Minibinder variants against a Flavobacteriaceae acyl-CoA thioester hydrolase

The target was an acyl-CoA thioester hydrolase from Flavobacteriaceae, or possibly one domain of it.

Target sequence: MKSHETSVKVRYAETDQMGVVHHSIYPQYLEIARLNWLDTLGISYKSMEEEGIMLPVFELNLKYHKPVTFDENIRIETRLRQEPNVKIIFDYSLYNEQGNLVTTGYTVLVFMDAKTRKPVRCPKYMLEALGY

Starting binder sequence: GEEVITREDAKELIEEFKEELKNGELNKDEVEVHIEFFRDLFGDSPEYEELKEVLKAAFEKHGKNYDIDFDELMDR

Backbone model:
Amino acid sequence: MKSHETSVKVRYAETDQMGVVHHSIYPQYLEIARLNWLDTLGISYKSMEEEGIMLPVFELNLKYHKPVTFDENIRIETRLRQEPNVKIIFDYSLYNEQGNLVTTGYTVLVFMDAKTRKPVRCPKYMLEALGY
Amino acid sequence: GEEVITREDAKELIEEFKEELKNGELNKDEVEVHIEFFRDLFGDSPEYEELKEVLKAAFEKHGKNYDIDFDELMDR
Repeated sequence: MKSHETSVKVRYAETDQMGVVHHSIYPQYLEIARLNWLDTLGISYKSMEEEGIMLPVFELNLKYHKPVTFDENIRIETRLRQEPNVKIIFDYSLYNEQGNLVTTGYTVLVFMDAKTRKPVRCPKYMLEALGY
Repeated sequence: GEEVITREDAKELIEEFKEELKNGELNKDEVEVHIEFFRDLFGDSPEYEELKEVLKAAFEKHGKNYDIDFDELMDR
């Protein structure tokens, strides 16, 4: 199974008065995780867009299991659900410093031609970088 | 960098695709990619059910242009 791990440190601006991460912040953590993974593979959204391919988000799902507080490090495990074709699906598991699962979720992104906005398949260079 | 594609955006794409199908303006690969896309995203929706009817009619009218078996395509 193809996967990647990254870490983020909770910043004060991401928390409420009790020091708890606001629920609306987690999509940004997911974005950090998937972008970091693609960067390690030599694939950036900038380079994809320069080649005329955009990757908009179609669906986002989050489930909150435990709160996370200011100054914690969150370990994010990102997994590729299936071989990409017209869409790419990332599954996420977020863990606190104690190793407890705090948040799970997934994102569905779709491949589109940036000029025509019509659907396309995952480019071959990306399939190869992901190990297909 | 990452924008959202909404369900309304996708409905606009379906309508444009239907017109292109009716006019015979698409090749095999374009038809296949669009159907994979809409099936995956909207497979249980009324919009996809209507699209399947338009696709069937387009294959009856323009089938030689696609070089695809309609039943095989819909069974994928």

All structures and outcomes here were predicted rather than measured, and real binding may differ.

The first variant, E36Y, ranked about level with the starting design. On the binder's second helix, Glu36 had formed a salt bridge with the target's Arg121, whereas tyrosine lay against the target's Val86. A nonpolar contact may have offset the lost charge pair. The starting design remained the current lead.

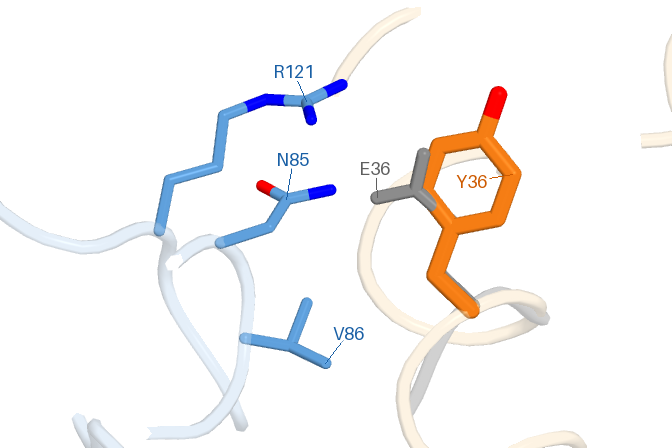
E36Y, with the old side chain in gray, the new one in orange and target residues Asn85, Val86 and Arg121 in blue. The close-ups each come from a single predicted structure, whose polar contacts are dashed; the text counts only contacts that most of the models share.

I5L+D40E outperformed the starting design in silico and became the current lead. In the binder's N-terminal loop, Leu5 kept isoleucine's backbone hydrogen bond to target Val57 and its contacts with target Pro56, Phe58 and Met112, and also reached Val110. On the second helix, Glu40 retained the salt bridge to target Lys87 while adding contact with Val86, a hydrogen bond to Asn85 and a backbone hydrogen bond with Lys87. Glutamate's extra methylene plausibly supplied the reach, although neither mutation was tested alone.

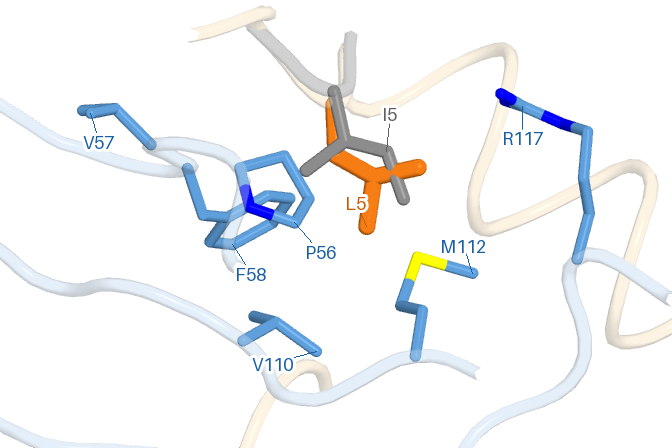
I5L among target residues Pro56, Val57, Phe58, Val110 and Met112.

Predicted affinity was lower for A10Y+H34Q than for the current lead. Tyr10, on the binder's first helix, found no lasting partner, and Gln34 kept histidine's contact with target Pro119 but lost Lys118. The binder's Leu5 also came away from target Pro56 and Met112, suggesting that the disturbance spread beyond the mutated sites.

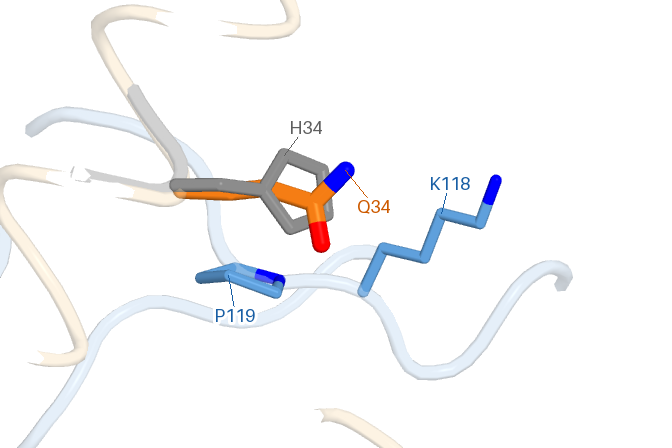
H34Q beside target residues Lys118 and Pro119.

T6F+E36F made no appreciable difference to the ranking and was not kept. The binder's Thr6 had only grazed target Phe58, and Phe6 made no stable contact. Phe36 rested against target Val86 and Arg121 without the former salt bridge, but the binder's Glu32 now paired with that arginine, perhaps compensating.

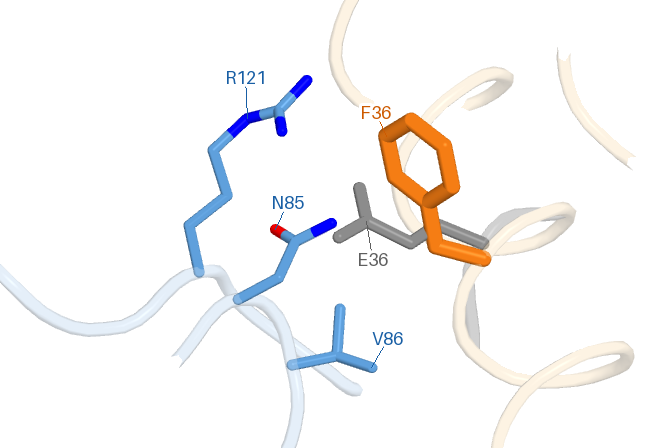
E36F with target residues Asn85, Val86 and Arg121.

E3W+F37L ranked far worse than the current lead. In the binder's loop, Trp3 held the backbone hydrogen bond to target Val57 and gained contact with Pro56, but gave up glutamate's salt bridge to target Arg117. On the second helix, Leu37 still met target Val110 and Pro119, while the binder's Glu40 and Leu41 lost touch with target Val86 and Val110, respectively. Either mutation could have contributed.

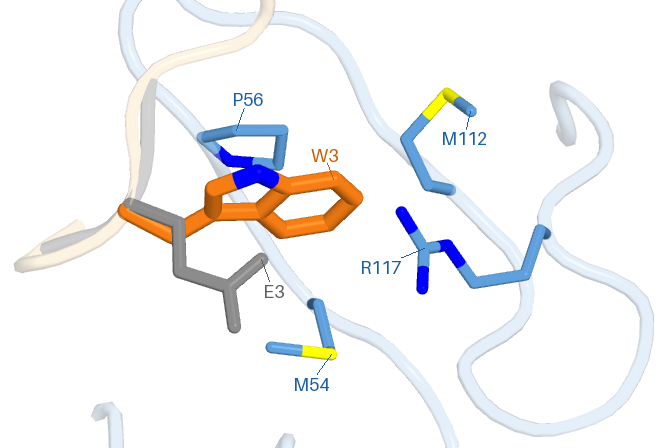
E3W near target residues Met54, Pro56, Met112 and Arg117.

For E36Q+L41A, the predicted effect was strongly negative. The binder's Leu41 had spanned Phe58 and Val110 on the target's strands, and alanine reached only Phe58. Gln36 lost the salt bridge to target Arg121, with the binder's Glu32 again stepping in. Since other uncharged residues had been tolerated at position 36, the loss of hydrophobic bulk at 41 was the likelier cause.

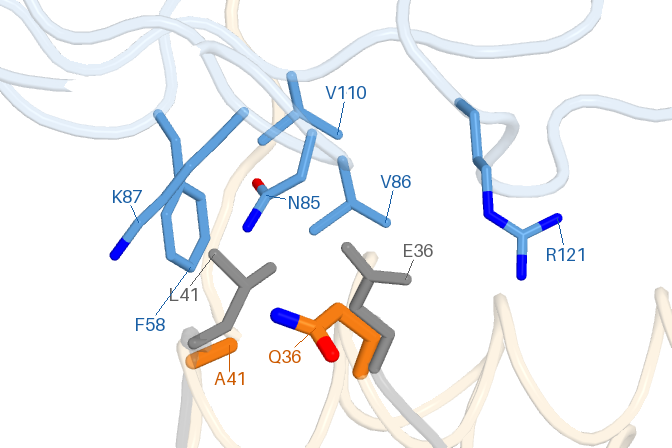
E36Q+L41A with target residues including Phe58, Val86, Val110 and Arg121.

F37L on its own underperformed the current lead in silico. Leucine preserved the contacts with target Val110 and Pro119 and added Val86, yet the binder's Glu40 again lost target Val86, and its Leu41 lost target Val110. The phenyl ring may have helped seat this stretch of helix. The drop was smaller than with E3W+F37L, implying that E3W had carried a cost in that pair.

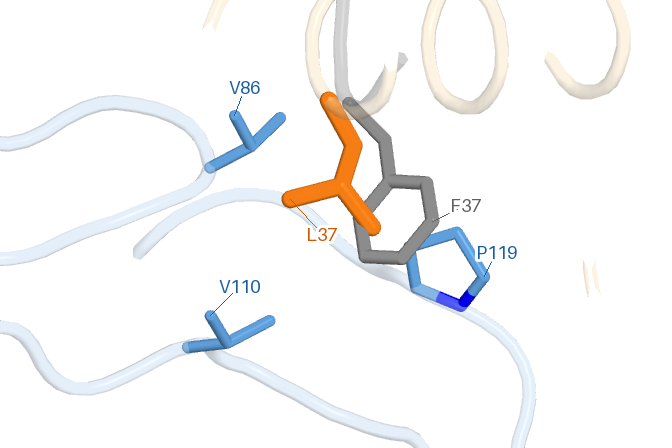
F37L against target residues Val86, Val110 and Pro119.

F37W+E40Y ranked worse than the current lead. The binder's larger Trp37 touched target Val86 and Pro119 but no longer Val110. Tyr40 maintained the hydrogen bonds with target Asn85 and Lys87, but a neutral ring could not replace the salt bridge to the lysine. Altered fit, lost charge or both may have been responsible.

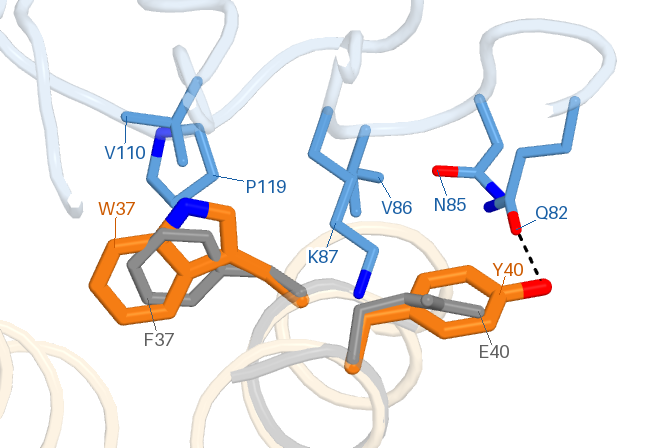
F37W+E40Y with target residues including Asn85, Val86, Lys87, Val110 and Pro119.

With N65K, predicted affinity was essentially unchanged, and the current lead stood. Neither asparagine nor lysine at this binder loop position engaged the target consistently, so the added positive charge had no evident partner there.

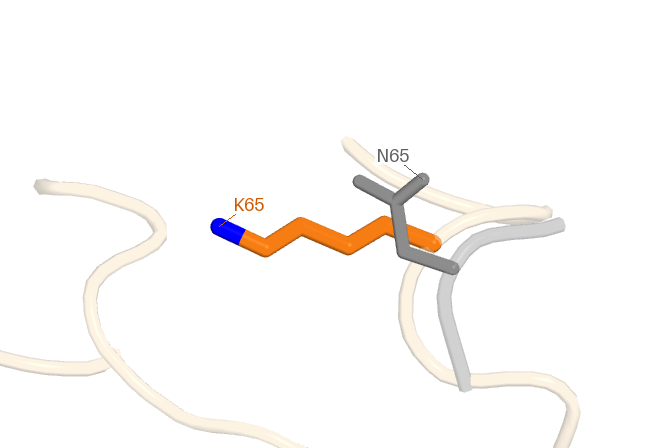
N65K, with no target residue near enough to be drawn.

L5W+V33E underperformed by a wide margin in silico. The variant could not be placed reliably on the target, so its contacts were unknown. In the current lead, Leu5 sat among target Pro56, Phe58, Val110 and Met112, and Val33 lay along target Pro119, Val120 and Arg121. Tryptophan may have crowded the first site, or glutamate may have put a charge where nonpolar packing was needed.

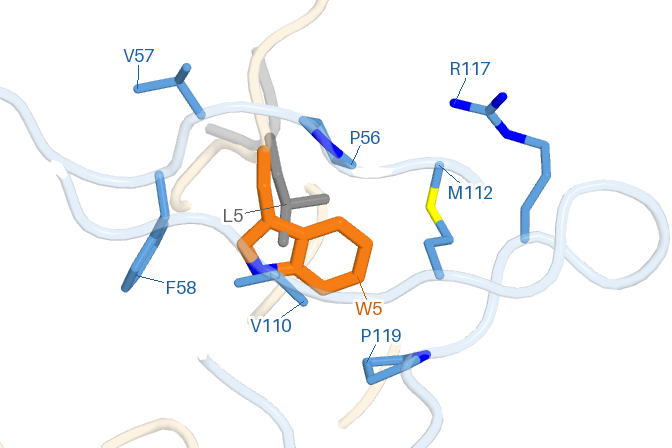
L5W with target residues including Pro56, Phe58, Val110 and Met112.

The predicted effect of F42L was neutral, and it was not carried forward. Phe42, on the binder's second helix, had only brushed target Phe58, and leucine made no persistent contact. A new hydrogen bond between the binder's Glu36 and target Asn85 brought no apparent benefit.

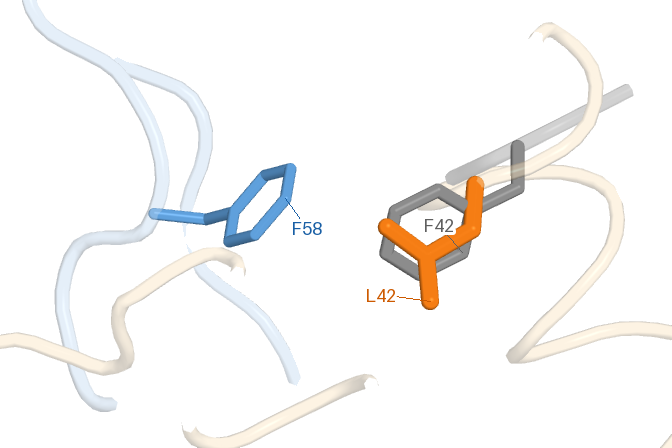
F42L near target residue Phe58.

Predicted affinity was far lower for F37D+E40V, and no dependable binding arrangement emerged. Aspartate put a charge where the binder's Phe37 had covered the nonpolar target residues Val110 and Pro119. Valine removed the carboxylate with which the binder's Glu40 had engaged target Lys87. Both mutations appeared mismatched to the surface opposite, though their effects could not be separated.

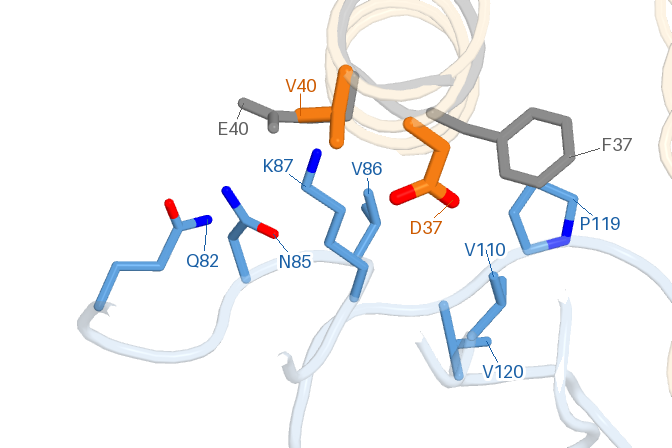
F37D+E40V laid onto the earlier design's pose, with target residues including Asn85, Lys87, Val110 and Pro119.

F42I performed on a par with the current lead in silico and was set aside. Isoleucine did not retain even the faint contact with target Phe58, and the binder's Glu36 exchanged its salt bridge to target Arg121 for a hydrogen bond to Asn85. Together with F42L, this suggested that position 42 did not need an aromatic ring.

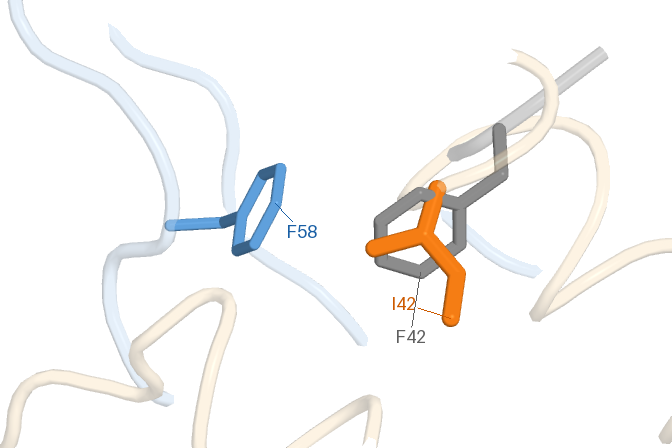
F42I near target residue Phe58.

A57E ranked better and joined I5L and D40E in the current lead. This position lay on the binder's third helix, where neither alanine nor glutamate had a sustained contact with the target. The contacts therefore did not explain the gain.

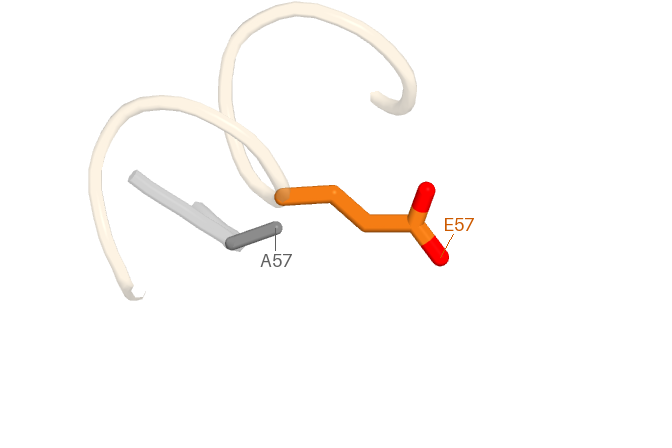
A57E, with the old binder laid onto the new pose and no target residue close enough to be drawn.

E2P had a negative predicted effect relative to the current lead. Despite lying near the like-charged target Glu31, the binder's Glu2 had formed a salt bridge with target Arg34 and a hydrogen bond with Tyr45. Proline could make neither and instead touched target Met54 and Arg117, while the binder's Glu3 lost its contacts with those same residues. The loop thus gave up its charge pairing with both arginines, a plausible reason for the decline.

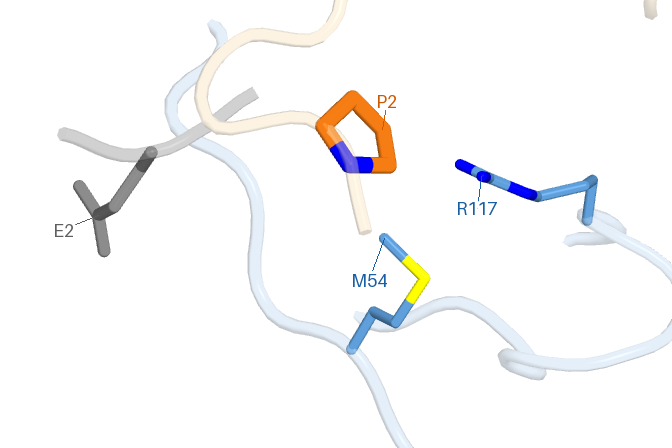
E2P with target residues Met54 and Arg117, the old binder laid onto the new pose.

Predicted affinity was higher with L13Q+V33L, and both mutations entered the current lead. On the binder's first helix, Leu13 had only skimmed target Met112 and Arg117. Gln13 settled against target Met112 and Pro119 and hydrogen-bonded to the backbone of Arg117, which a leucine side chain cannot do. Leu33 kept valine's contacts with target Val120 and Arg121 but not Pro119. The binder's His34 also left target Pro119, and its Glu2 left target Tyr45. The new contacts pointed toward Gln13, but the pair did not establish which mutation mattered.

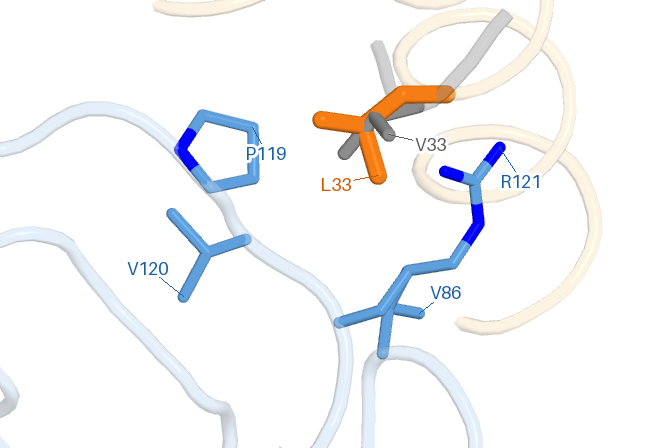
V33L beside target residues Val86, Pro119, Val120 and Arg121.

L33V+L41F ranked far below the current lead. With valine restored, binder positions 33 and 34 regained contact with target Pro119. Phe41 met target Phe58 and Val110 as leucine had, but the adjacent Glu40 lost its packing against target Asn85 and Val86 and its backbone hydrogen bond with Lys87. The bulkier ring may have displaced this end of the helix, although the reversion at 33 could also have contributed.

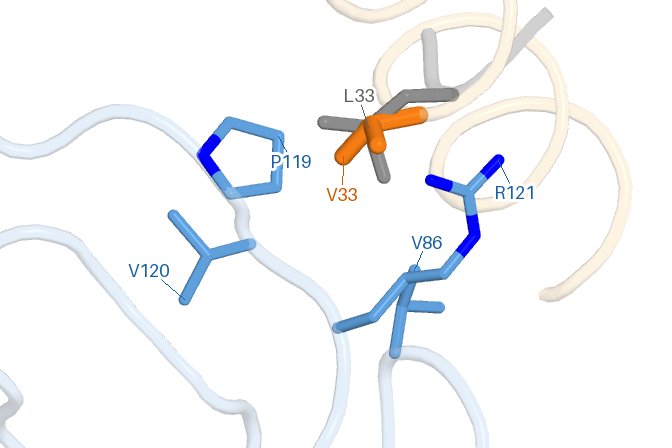
L33V beside target residues Val86, Pro119, Val120 and Arg121.

L41E alone had a strongly negative predicted effect. Like alanine earlier, glutamate at this binder position kept contact with target Phe58 and lost Val110. The neighboring Glu40 also lost its hydrogen bond to target Asn85. A carboxylate is costly to strip of water against a nonpolar surface, and the result supported the inference that this site needed a well-fitted hydrophobic side chain.

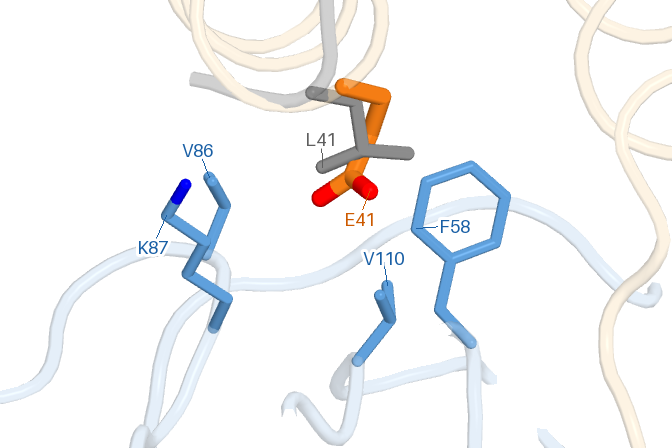
L41E with target residues Phe58, Val86, Lys87 and Val110.

F37M underperformed the current lead in silico. By this stage the binder's Phe37 had a steady contact only with target Pro119, and methionine kept it, so the contacts did not account for the difference. A preference for the size and rigidity of a phenyl ring would fit all the replacements tried here.

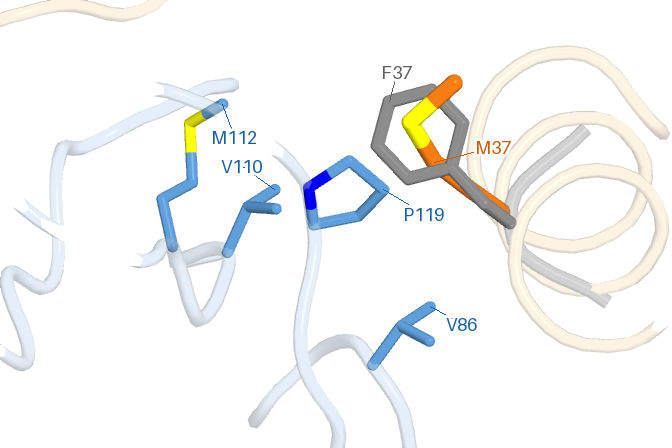
F37M among target residues Val86, Val110, Met112 and Pro119.

The best design overall carried I5L+L13Q+V33L+D40E+A57E. It ranked far better than the starting design, and its interface was predicted with confidence.

Final binder sequence: GEEVLTREDAKEQIEEFKEELKNGELNKDEVELHIEFFRELFGDSPEYEELKEVLKEAFEKHGKNYDIDFDELMDR

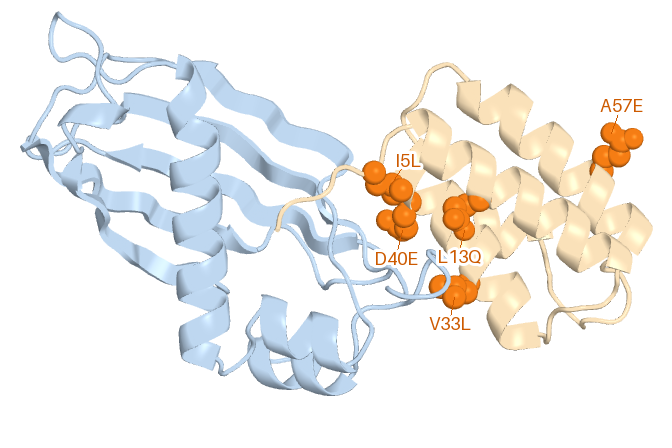
The final complex, with the target in pale blue, the binder in pale orange and side chains that differ from the start as orange spheres.

Taken together, the predictions favored closely fitted hydrophobic side chains over the target's Pro56, Phe58, Val110, Met112 and Pro119. On the binder these were leucine at 5, in a loop held by backbone hydrogen bonds to target Val57, and phenylalanine at 37 and leucine at 41 on the second helix. The best design also placed Leu33 against target Val120 and Arg121. Around this center, the favored polar residues were Glu40 facing target Asn85 and Lys87, Gln13 reaching the backbone of target Arg117, and Glu2 and Glu3 pairing with target Arg34 and Arg117. Other acidic binder residues met target Lys118 and Arg121, and the binder's Glu57 was favored for reasons that remained unclear.

Binder positions 6, 36, 42 and 65 tolerated the replacements tried, without predicted gain. The predictions argued most directly against glutamate at 41, leucine or methionine at 37, and proline at 2. On the weaker evidence of paired mutations, they also disfavored tryptophan at 3, 5 or 37, acidic residues at 33 or 37, alanine or phenylalanine at 41, and removing the negative charge at 40.